Interviewer: A tryptophan sits on a strand of our target, a DUF4879 domain-containing protein from Sporomusaceae, where a 73-residue minibinder is modelled to lie.

The target sequence: MRKFTKLILLLYLCVFAFSTADAKPAPNLSRVQITHVGADHTGWIPASEIPSTTLYGQKFYIAVQFTGYPNPNQILLYQNGHLIPKSEITEPFGRTGIGNPFTGWVYQFAMPISYGNGTIAVQASGINGGQLFDTLYRVKSKNQP

The starting binder: MSIAEMMAQLAIMVETEAFKEEKERLGDNISPEFKKYKLAFVEEAFQFMKDHGVDSPELKKRLEKLKAAVEAA

Computed backbone of the complex, before any changes:
């Protein structure tokens, strides 16, 4: 390959690499909010009804809204400061995108009803770094087959 | 409600509100790609409900209403 051909190809790669290196970032994670909680007999309620409303069912549900892009592998749920094992958490329906193009996401999670008691927290890392959290206090849930 | 019905209910609510907000924001400027995404969601939600035995006339009605609204936009 002639030196000019290699140089031109290398310049093409450099220009292409600069363009991709300057690609617009995904939106930073700027908010994490628990918007709803639920249980199978109660249904979904706004988080603002806690602690006034007791949840009844066999599963506890939480809906989390993200402004920006979370790292999906780094969304952690806590009960009373203790990490809820990922093996206890089900996410059977996909994530919902918000906006056009998407500027945020809603995730939902299900777990045994006993996790719906006390202080419930979500901690998430943004896809571009940073950590945010939200906490819901005095959640009360009771098992009801 | 089953786990499947609970999760379908929230997803339908969120996608419906997201569409309403975007339609209010953009009016006639809603992109064809956004509309394709919403129609794909509707199809996936119907299939999910069928696959998991979610027999909810209310959720089906909400999905049909969302579909019609997206198609009219």
């Amino acid at each position: 390959m002639r030196k000019f051909t290699k140089l031109i190809l290398l310049l093409y790669l450099c220009v292409f690499a600069f363009s991709t290196a300057d690609a617009k970032p995904a939106p930073n994670l700027s908010r994490v909010q628990i918007t709803h909680v639920g249980a199978d007999h109660t249904g979904w309620i706004p988080a603002s009804e806690i602690p006034s409303t007791t949840l009844y069912g066999q599963k506890f549900y939480i809906a989390v809204q993200f402004t920006g892009y979370p790292n999906p592998n780094q969304i952690l749920l806590y009960q009373n400061g203790h990490l809820i094992p990922k093996s206890e958490i089900t996410e059977p329906f996909g994530r919902t995108g918000i906006g056009n193009p998407f500027t945020g996401w809603v995730y939902q999670f299900a777990m045994p009803i006993s996790y719906g008691n006390g202080t419930i927290a979500v901690q998430a890392s943004g896809i571009n770094g940073g950590q945010l959290f939200d906490t819901l206090y005095r959640v009360k849930s009771k098992n009801q087959p | 409600m089953s786990i499947a019905e609970m999760m379908a209910q929230l997803a339908i609510m969120v996608e419906t509100e997201a569409f309403k907000e975007e339609k209010e924001r953009l009016g006639d400027n809603i992109s064809p790609e956004f509309k394709k995404y919403k129609l794909a969601f509707v199809e996936e939600a119907f299939q999910f409900m069928k696959d998991h035995g979610v027999d909810s006339p209310e959720l089906k009605k909400r999905l049909e209403k969302l579909k019609a609204a997206v198609e009219a936009a």

How do they meet?

Designer: The binder's first helix lies across the target's strands, and its second reaches the neighbouring loops. Every structure and outcome here comes from a prediction model, with no binding measured.

Interviewer: What happens with p.Leu10Pro + p.Lys38Arg + p.Phe48Tyr?

Designer: Leu10, in the first helix, rests against target His36, Trp44, Ala63 and Gln108. In the second, Lys38 grazes target Gly97 and Phe48 meets target Phe93. The variant is expected to hurt badly, and no reliable pose emerges. Proline probably disrupts the helix, though its effect isn't isolated.

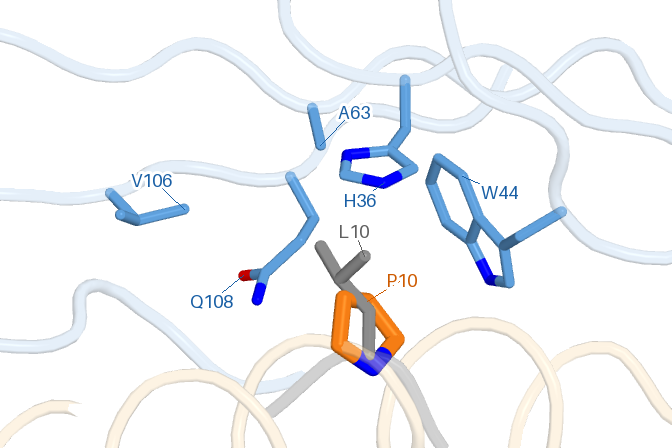
Binder p.Leu10Pro beside target His36, Trp44 and Gln108, with the old side chain gray, the new one orange and target residues blue. Only one of the repeated predictions is pictured each time, with dashes for its possible hydrogen bonds; the text follows the consensus of the predictions, so the two can differ.

Interviewer: And p.Ser2Lys + p.Met7Leu?

Designer: Ser2, in the opening loop, brushes target Tyr61. Met7, in the first helix, contacts target Tyr61, Pro92 and Gln108 through Ala110. This pair is expected to hurt. The pose shifts: binder Leu7 keeps a backbone hydrogen bond to target Gln108 but packs against target Leu7 and Phe93, while Lys2 finds no steady partner. Branched leucine may fit methionine's spot poorly.

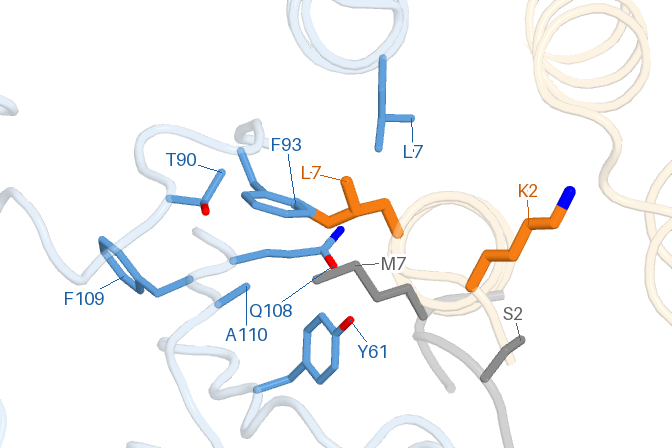
Binder p.Ser2Lys + p.Met7Leu with target Leu7, Tyr61, Phe93 and Gln108.

Interviewer: What about p.Met6Ile + p.Leu10Phe + p.Phe41Val?

Designer: Met6, in the first helix, covers target Gly38 through Asp40, Gly43, Trp44 and Tyr61. Leu10 shares that tryptophan, and Phe41, in the second helix, touches target Phe93. Together these are expected to hurt severely, leaving the binder's placement uncertain. Reshaping three hydrophobic contacts at once may spoil the fit.

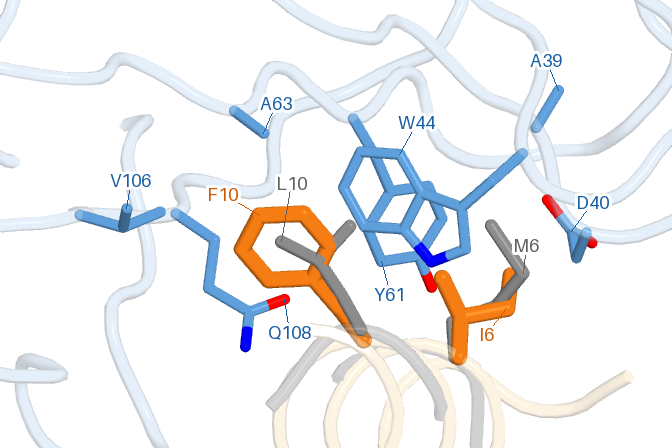
Binder p.Met6Ile + p.Leu10Phe, overlaid on the earlier pose, near target Trp44, Tyr61 and Gln108.

Interviewer: How does p.Met1Asn + p.Glu22Leu + p.Leu26Met fare?

Designer: Met1 pairs its backbone with that of target Asp40. Late in the first helix, Glu22 hydrogen-bonds to the backbone of target Asn100, which Leu26 skims. The combination is expected to hurt greatly. No dependable pose remains, perhaps partly because leucine's side chain cannot make Glu22's hydrogen bond.

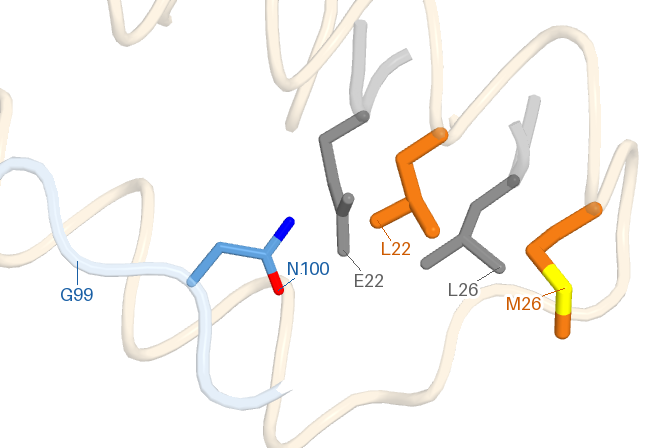
Binder p.Glu22Leu + p.Leu26Met beside target Gly99 and Asn100.

Interviewer: And p.Val14Pro + p.Phe48Tyr?

Designer: Val14, midway along the first helix, touches target Thr96 and Val106, while Phe48 leans on target Phe93. This is expected to hurt badly, with no clear docking position. Proline lacks the backbone hydrogen a helix needs, making it my suspect, but the tyrosine could contribute.

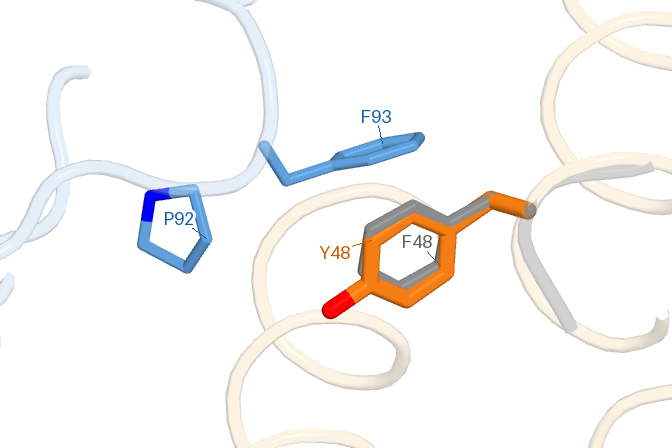
Binder p.Phe48Tyr, overlaid on the earlier pose, near target Pro92 and Phe93.

Interviewer: What of p.Ile3Glu + p.Glu15Gln + p.Leu26Tyr?

Designer: All sit in the first helix. Ile3 contacts target Tyr61, Thr90 and Ala110, Glu15 meets target Thr96, and Leu26 grazes target Asn100. The variant is expected to help and becomes the current lead. In a shifted pose, Glu3 forms a salt bridge with target Lys59 and touches target Pro92. Gln15 only brushes the target and Tyr26 has no stable contact, so the charge pair is the likeliest explanation.

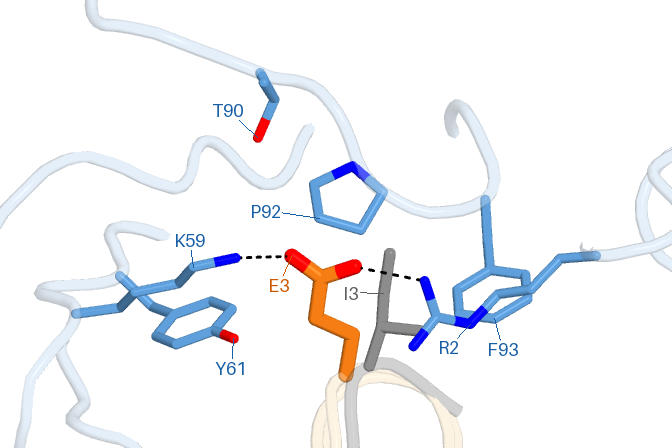
Binder p.Ile3Glu, with the old binder overlaid on the new pose, near target Lys59, Tyr61 and Pro92.

Interviewer: From there, p.Glu3Ile + p.Met7Phe?

Designer: Glu3 holds that bridge, and Met7 now rests on target Phe93. The pair is expected to make little difference, so the current lead stays. The pose shifts, Ile3 regains its original contacts, and Phe7 packs against target Tyr61 and Gln108. That packing may offset the lost bridge.

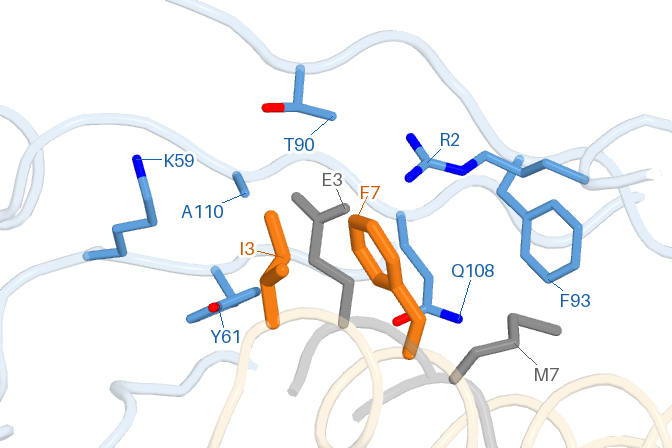
Binder p.Glu3Ile + p.Met7Phe with target Lys59, Tyr61, Phe93 and Gln108.

Interviewer: And p.Glu3Phe + p.Leu10Trp + p.Asp51Gln?

Designer: Glu3 pairs with target Lys59, Leu10 sits against target His36 and Trp44, and Asp51, in the second helix, has no regular partner. These substitutions are expected to hurt heavily. The binder has no convincing placement, plausibly because tryptophan crowds the leucine's site just as the salt bridge disappears.

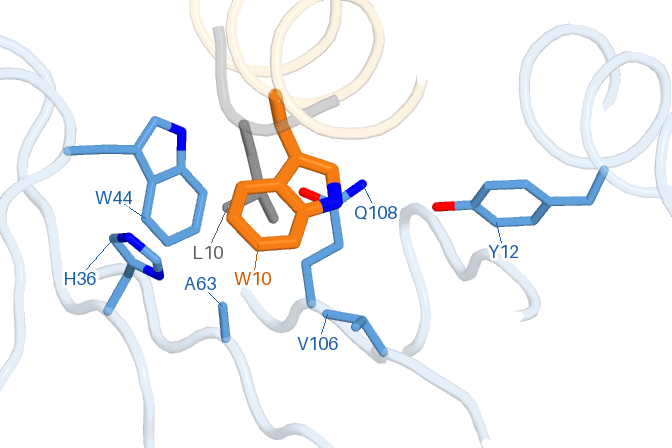
Binder p.Leu10Trp among target His36, Trp44, Ala63 and Gln108.

Interviewer: What does p.Glu17Lys + p.Glu44Lys do?

Designer: Glu17, in the first helix, hydrogen-bonds to target His36, and binder Glu44, in the second, touches target Leu13. Reversing both charges is expected to help, and both are kept. Lys17 loses steady contact, but Lys44 packs against target Phe93 and hydrogen-bonds to its backbone. As the pose shifts, Glu3 gains target Thr90 and Ala110, and Met7 regains target Tyr61. Better seating may explain the gain, and either lysine could be responsible.

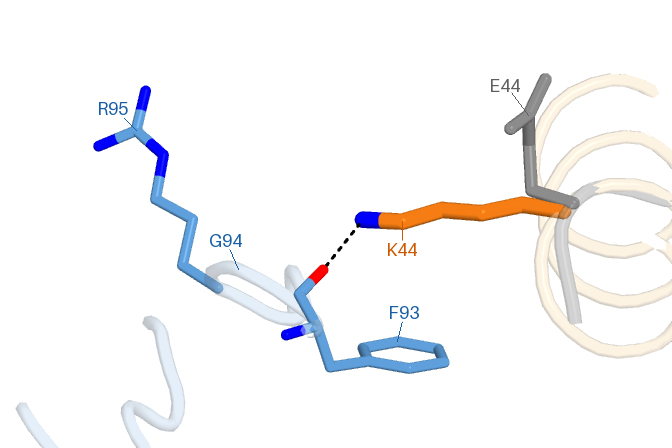
Binder p.Glu44Lys, with the old binder overlaid on the new pose, near target Phe93, Gly94 and Arg95.

Interviewer: How about p.Leu10Phe + p.Glu22Pro + p.Ile30Met?

Designer: Leu10 has its usual neighbours, Glu22 now hydrogen-bonds to the backbone of target Gly99, and Ile30, in the connecting loop, skims target Asn100. The variant is expected to hurt. Phe10 adds target Val106, but Met13 loses target His36, and neither Pro22 nor Met30 holds a contact. The lost hydrogen bond or a strained helix may outweigh the added packing.

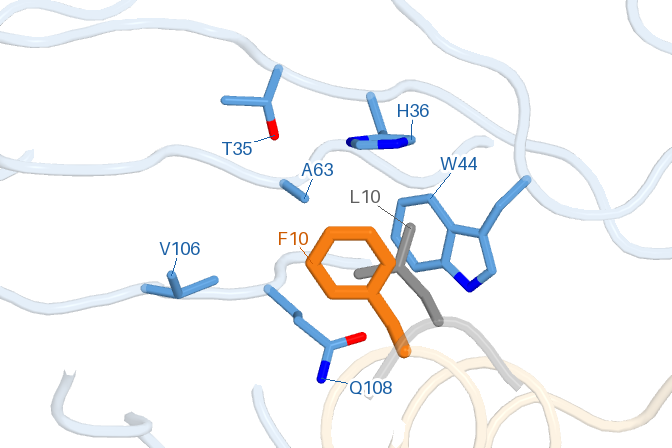
Binder p.Leu10Phe among target His36, Trp44, Val106 and Gln108.

Interviewer: And p.Glu3Asp + p.Ala18Leu + p.Phe34Leu?

Designer: Glu3 reaches target Lys59, Tyr61, Thr90, Pro92 and Ala110. Ala18, in the first helix, grazes target Ile98, and Phe34, in the second, lies on target Gly99 and Asn100. This set is expected to hurt. In a different pose, Asp3 keeps the bridge but hydrogen-bonds to target Tyr61 instead of Thr90, and neither leucine makes lasting contact. Aspartate's shorter reach or the added bulk at binder position 18 could be responsible.

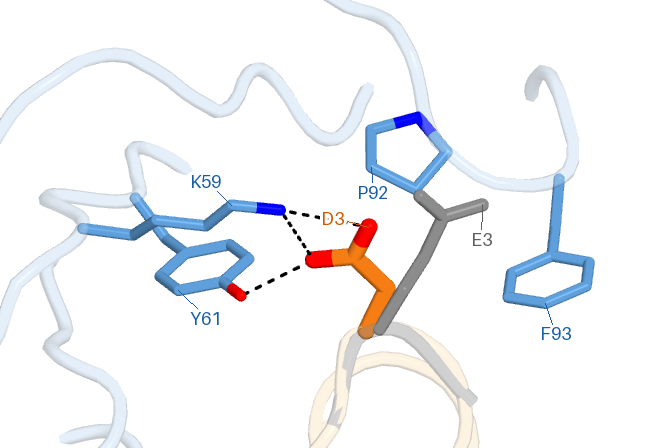
Binder p.Glu3Asp, with the old binder overlaid on the new pose, near target Lys59, Tyr61 and Pro92.

Interviewer: What about p.Glu3Ala + p.Met6Leu?

Designer: Glu3 has that same network, and Met6 spans target Gly38, Ala39, Gly43, Trp44 and Tyr61. Replacing both is expected to hurt greatly. Ala3 touches only target Tyr61. Leu6 keeps a backbone hydrogen bond to target Trp44 but packs only against target Gly43 and Tyr61. Both side chains seem too short to cover this patch.

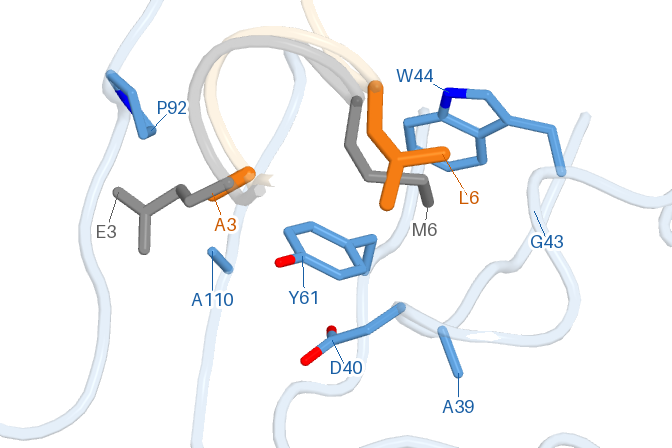
Binder p.Glu3Ala + p.Met6Leu with target Gly43, Trp44, Tyr61 and Pro92.

Interviewer: And p.Met13Trp + p.Ile30Leu + p.Phe34Leu?

Designer: Met13, in the first helix, touches target His36, Ile30 brushes target Asn100, and Phe34 covers target Gly99 and Asn100. The trio is expected to help and becomes the current lead. Trp13 still meets target His36, Leu30 has no steady partner, and Leu34 keeps only target Asn100. These contacts don't explain the gain, though tryptophan's broad ring may suit the histidine.

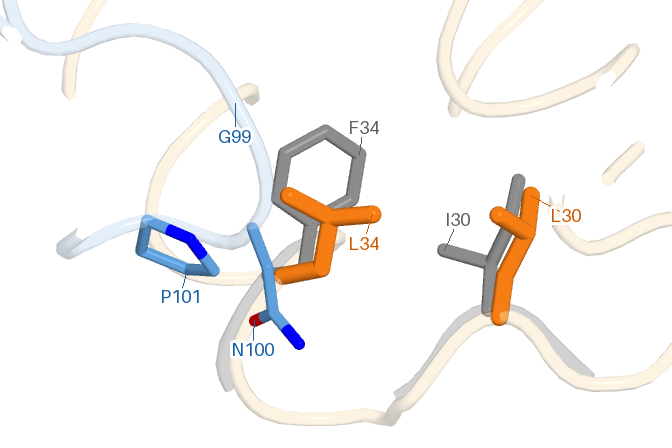
Binder p.Ile30Leu + p.Phe34Leu beside target Gly99, Asn100 and Pro101.

Interviewer: What happens with p.Phe41Arg + p.Ala45Glu + p.His52Arg?

Designer: Along the second helix, Phe41 contacts target Phe93 and Thr96, Ala45 shares that phenylalanine, and His52 has no consistent contact. The variant is expected to hurt severely, and no trustworthy pose appears. Charged groups are costly to bury, so they probably suit this aromatic patch poorly.

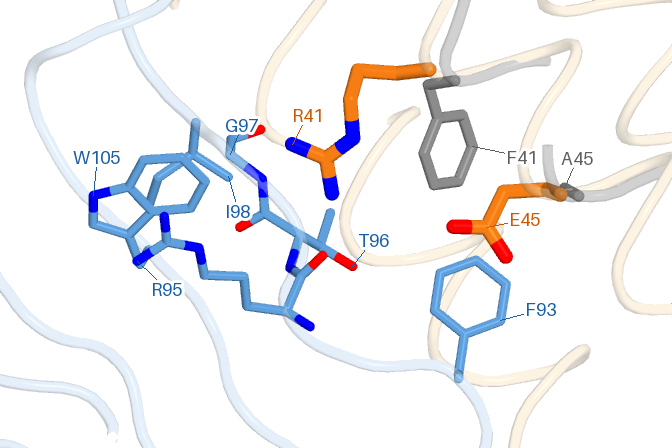
Binder p.Phe41Arg + p.Ala45Glu, overlaid on the earlier pose, near target Phe93, Arg95 and Thr96.

Interviewer: And p.Met6Trp + p.Leu10Ser + p.Lys44Trp?

Designer: Met6 and Leu10 both lie against target Trp44, while binder Lys44 hydrogen-bonds to the backbone of target Phe93. These are expected to hurt badly, leaving the docking unresolved. Crowding from Trp6, lost packing at Ser10 and the missing lysine bond are all plausible causes.

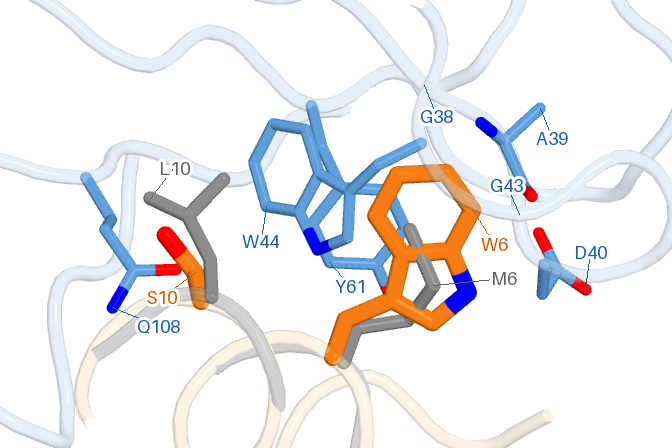
Binder p.Met6Trp + p.Leu10Ser, overlaid on the earlier pose, near target Trp44, Tyr61 and Gln108.

Interviewer: How does p.Ala11Asp + p.Leu34Phe + p.Ala45Ser fare?

Designer: The alanines, one from each helix, touch target Phe93, and Leu34 meets target Asn100. The combination is expected to hurt a great deal. Phe34 keeps that contact, but Ser45 loses its partner, and Asp11 instead touches target Thr96 and hydrogen-bonds to target Gln108. Met7 also loses target Tyr61 and Phe109. Polar groups beside the target's Phe93 ring probably disturb the packing.

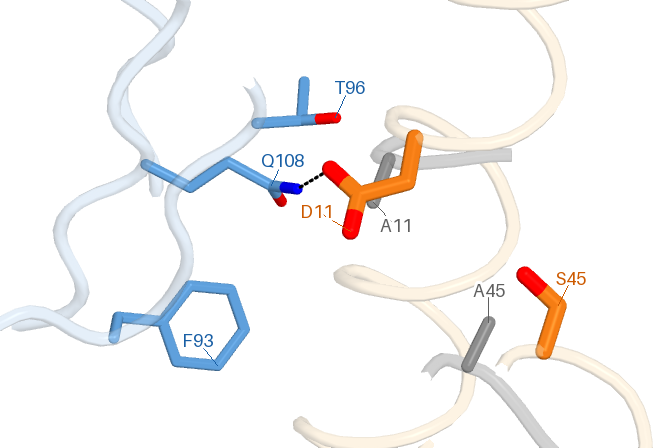
Binder p.Ala11Asp + p.Ala45Ser with target Phe93, Thr96 and Gln108.

Interviewer: What about p.Leu34Ile + p.Phe48Val?

Designer: Leu34 rests on target Asn100, and Phe48 on target Pro92 and Phe93. This pair is expected to hurt greatly. Ile34 adds target Pro101 and Phe102, while Val48 retains only target Phe93. Losing the aromatic ring may matter, and both replacements branch close to the backbone, which helices tend to dislike.

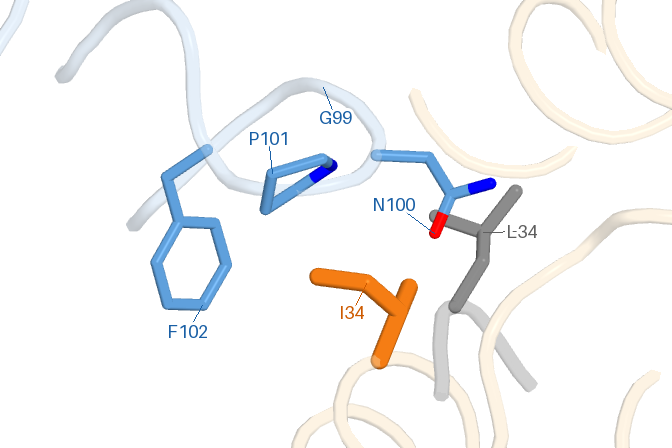
Binder p.Leu34Ile beside target Gly99, Asn100, Pro101 and Phe102.

Interviewer: Which design comes out best?

Designer: The current lead, carrying p.Ile3Glu + p.Met13Trp + p.Glu15Gln + p.Glu17Lys + p.Leu26Tyr + p.Ile30Leu + p.Phe34Leu + p.Glu44Lys. Together these are expected to help greatly over the start, and the interface is confidently predicted.

Its sequence: MSEAEMMAQLAIWVQTKAFKEEKERYGDNLSPELKKYKLAFVEKAFQFMKDHGVDSPELKKRLEKLKAAVEAA

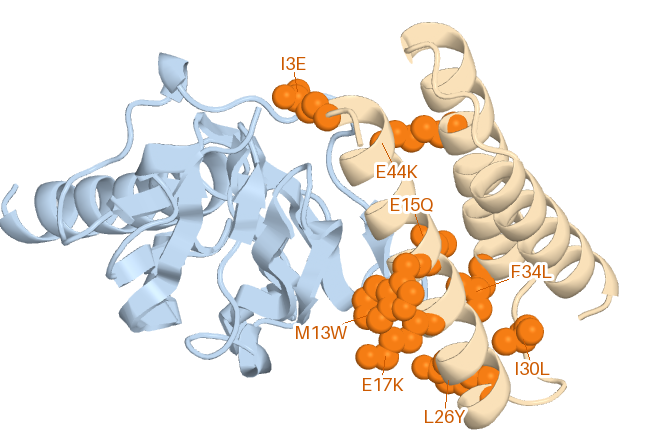
The final complex, with the target pale blue, the binder pale orange and side chains that differ from the start as orange spheres.

Interviewer: So what does this target want from a binder?

Designer: The substitutions come in groups, so each preference is an inference. On the first helix, the predictions favor flexible Met6 and Met7 and medium-sized Leu10 across target Trp44, Tyr61 and Gln108. They favor glutamate at binder position 3, reaching target Lys59 and Thr90, although Ile3 with Phe7 does about as well in an earlier lead. Trp13 may suit target His36.

Around target Phe93, they favor small Ala11 and Ala45, aromatic Phe41 and Phe48, and Lys44 bonding to the backbone. Binder Glu22 and Leu34 hold the target loop at Gly99 and Asn100.

The predictions argue against helical prolines, large size changes at binder positions 6 and 10, and polar replacements for the nonpolar residues around target Phe93. An added contact alone doesn't make a variant better.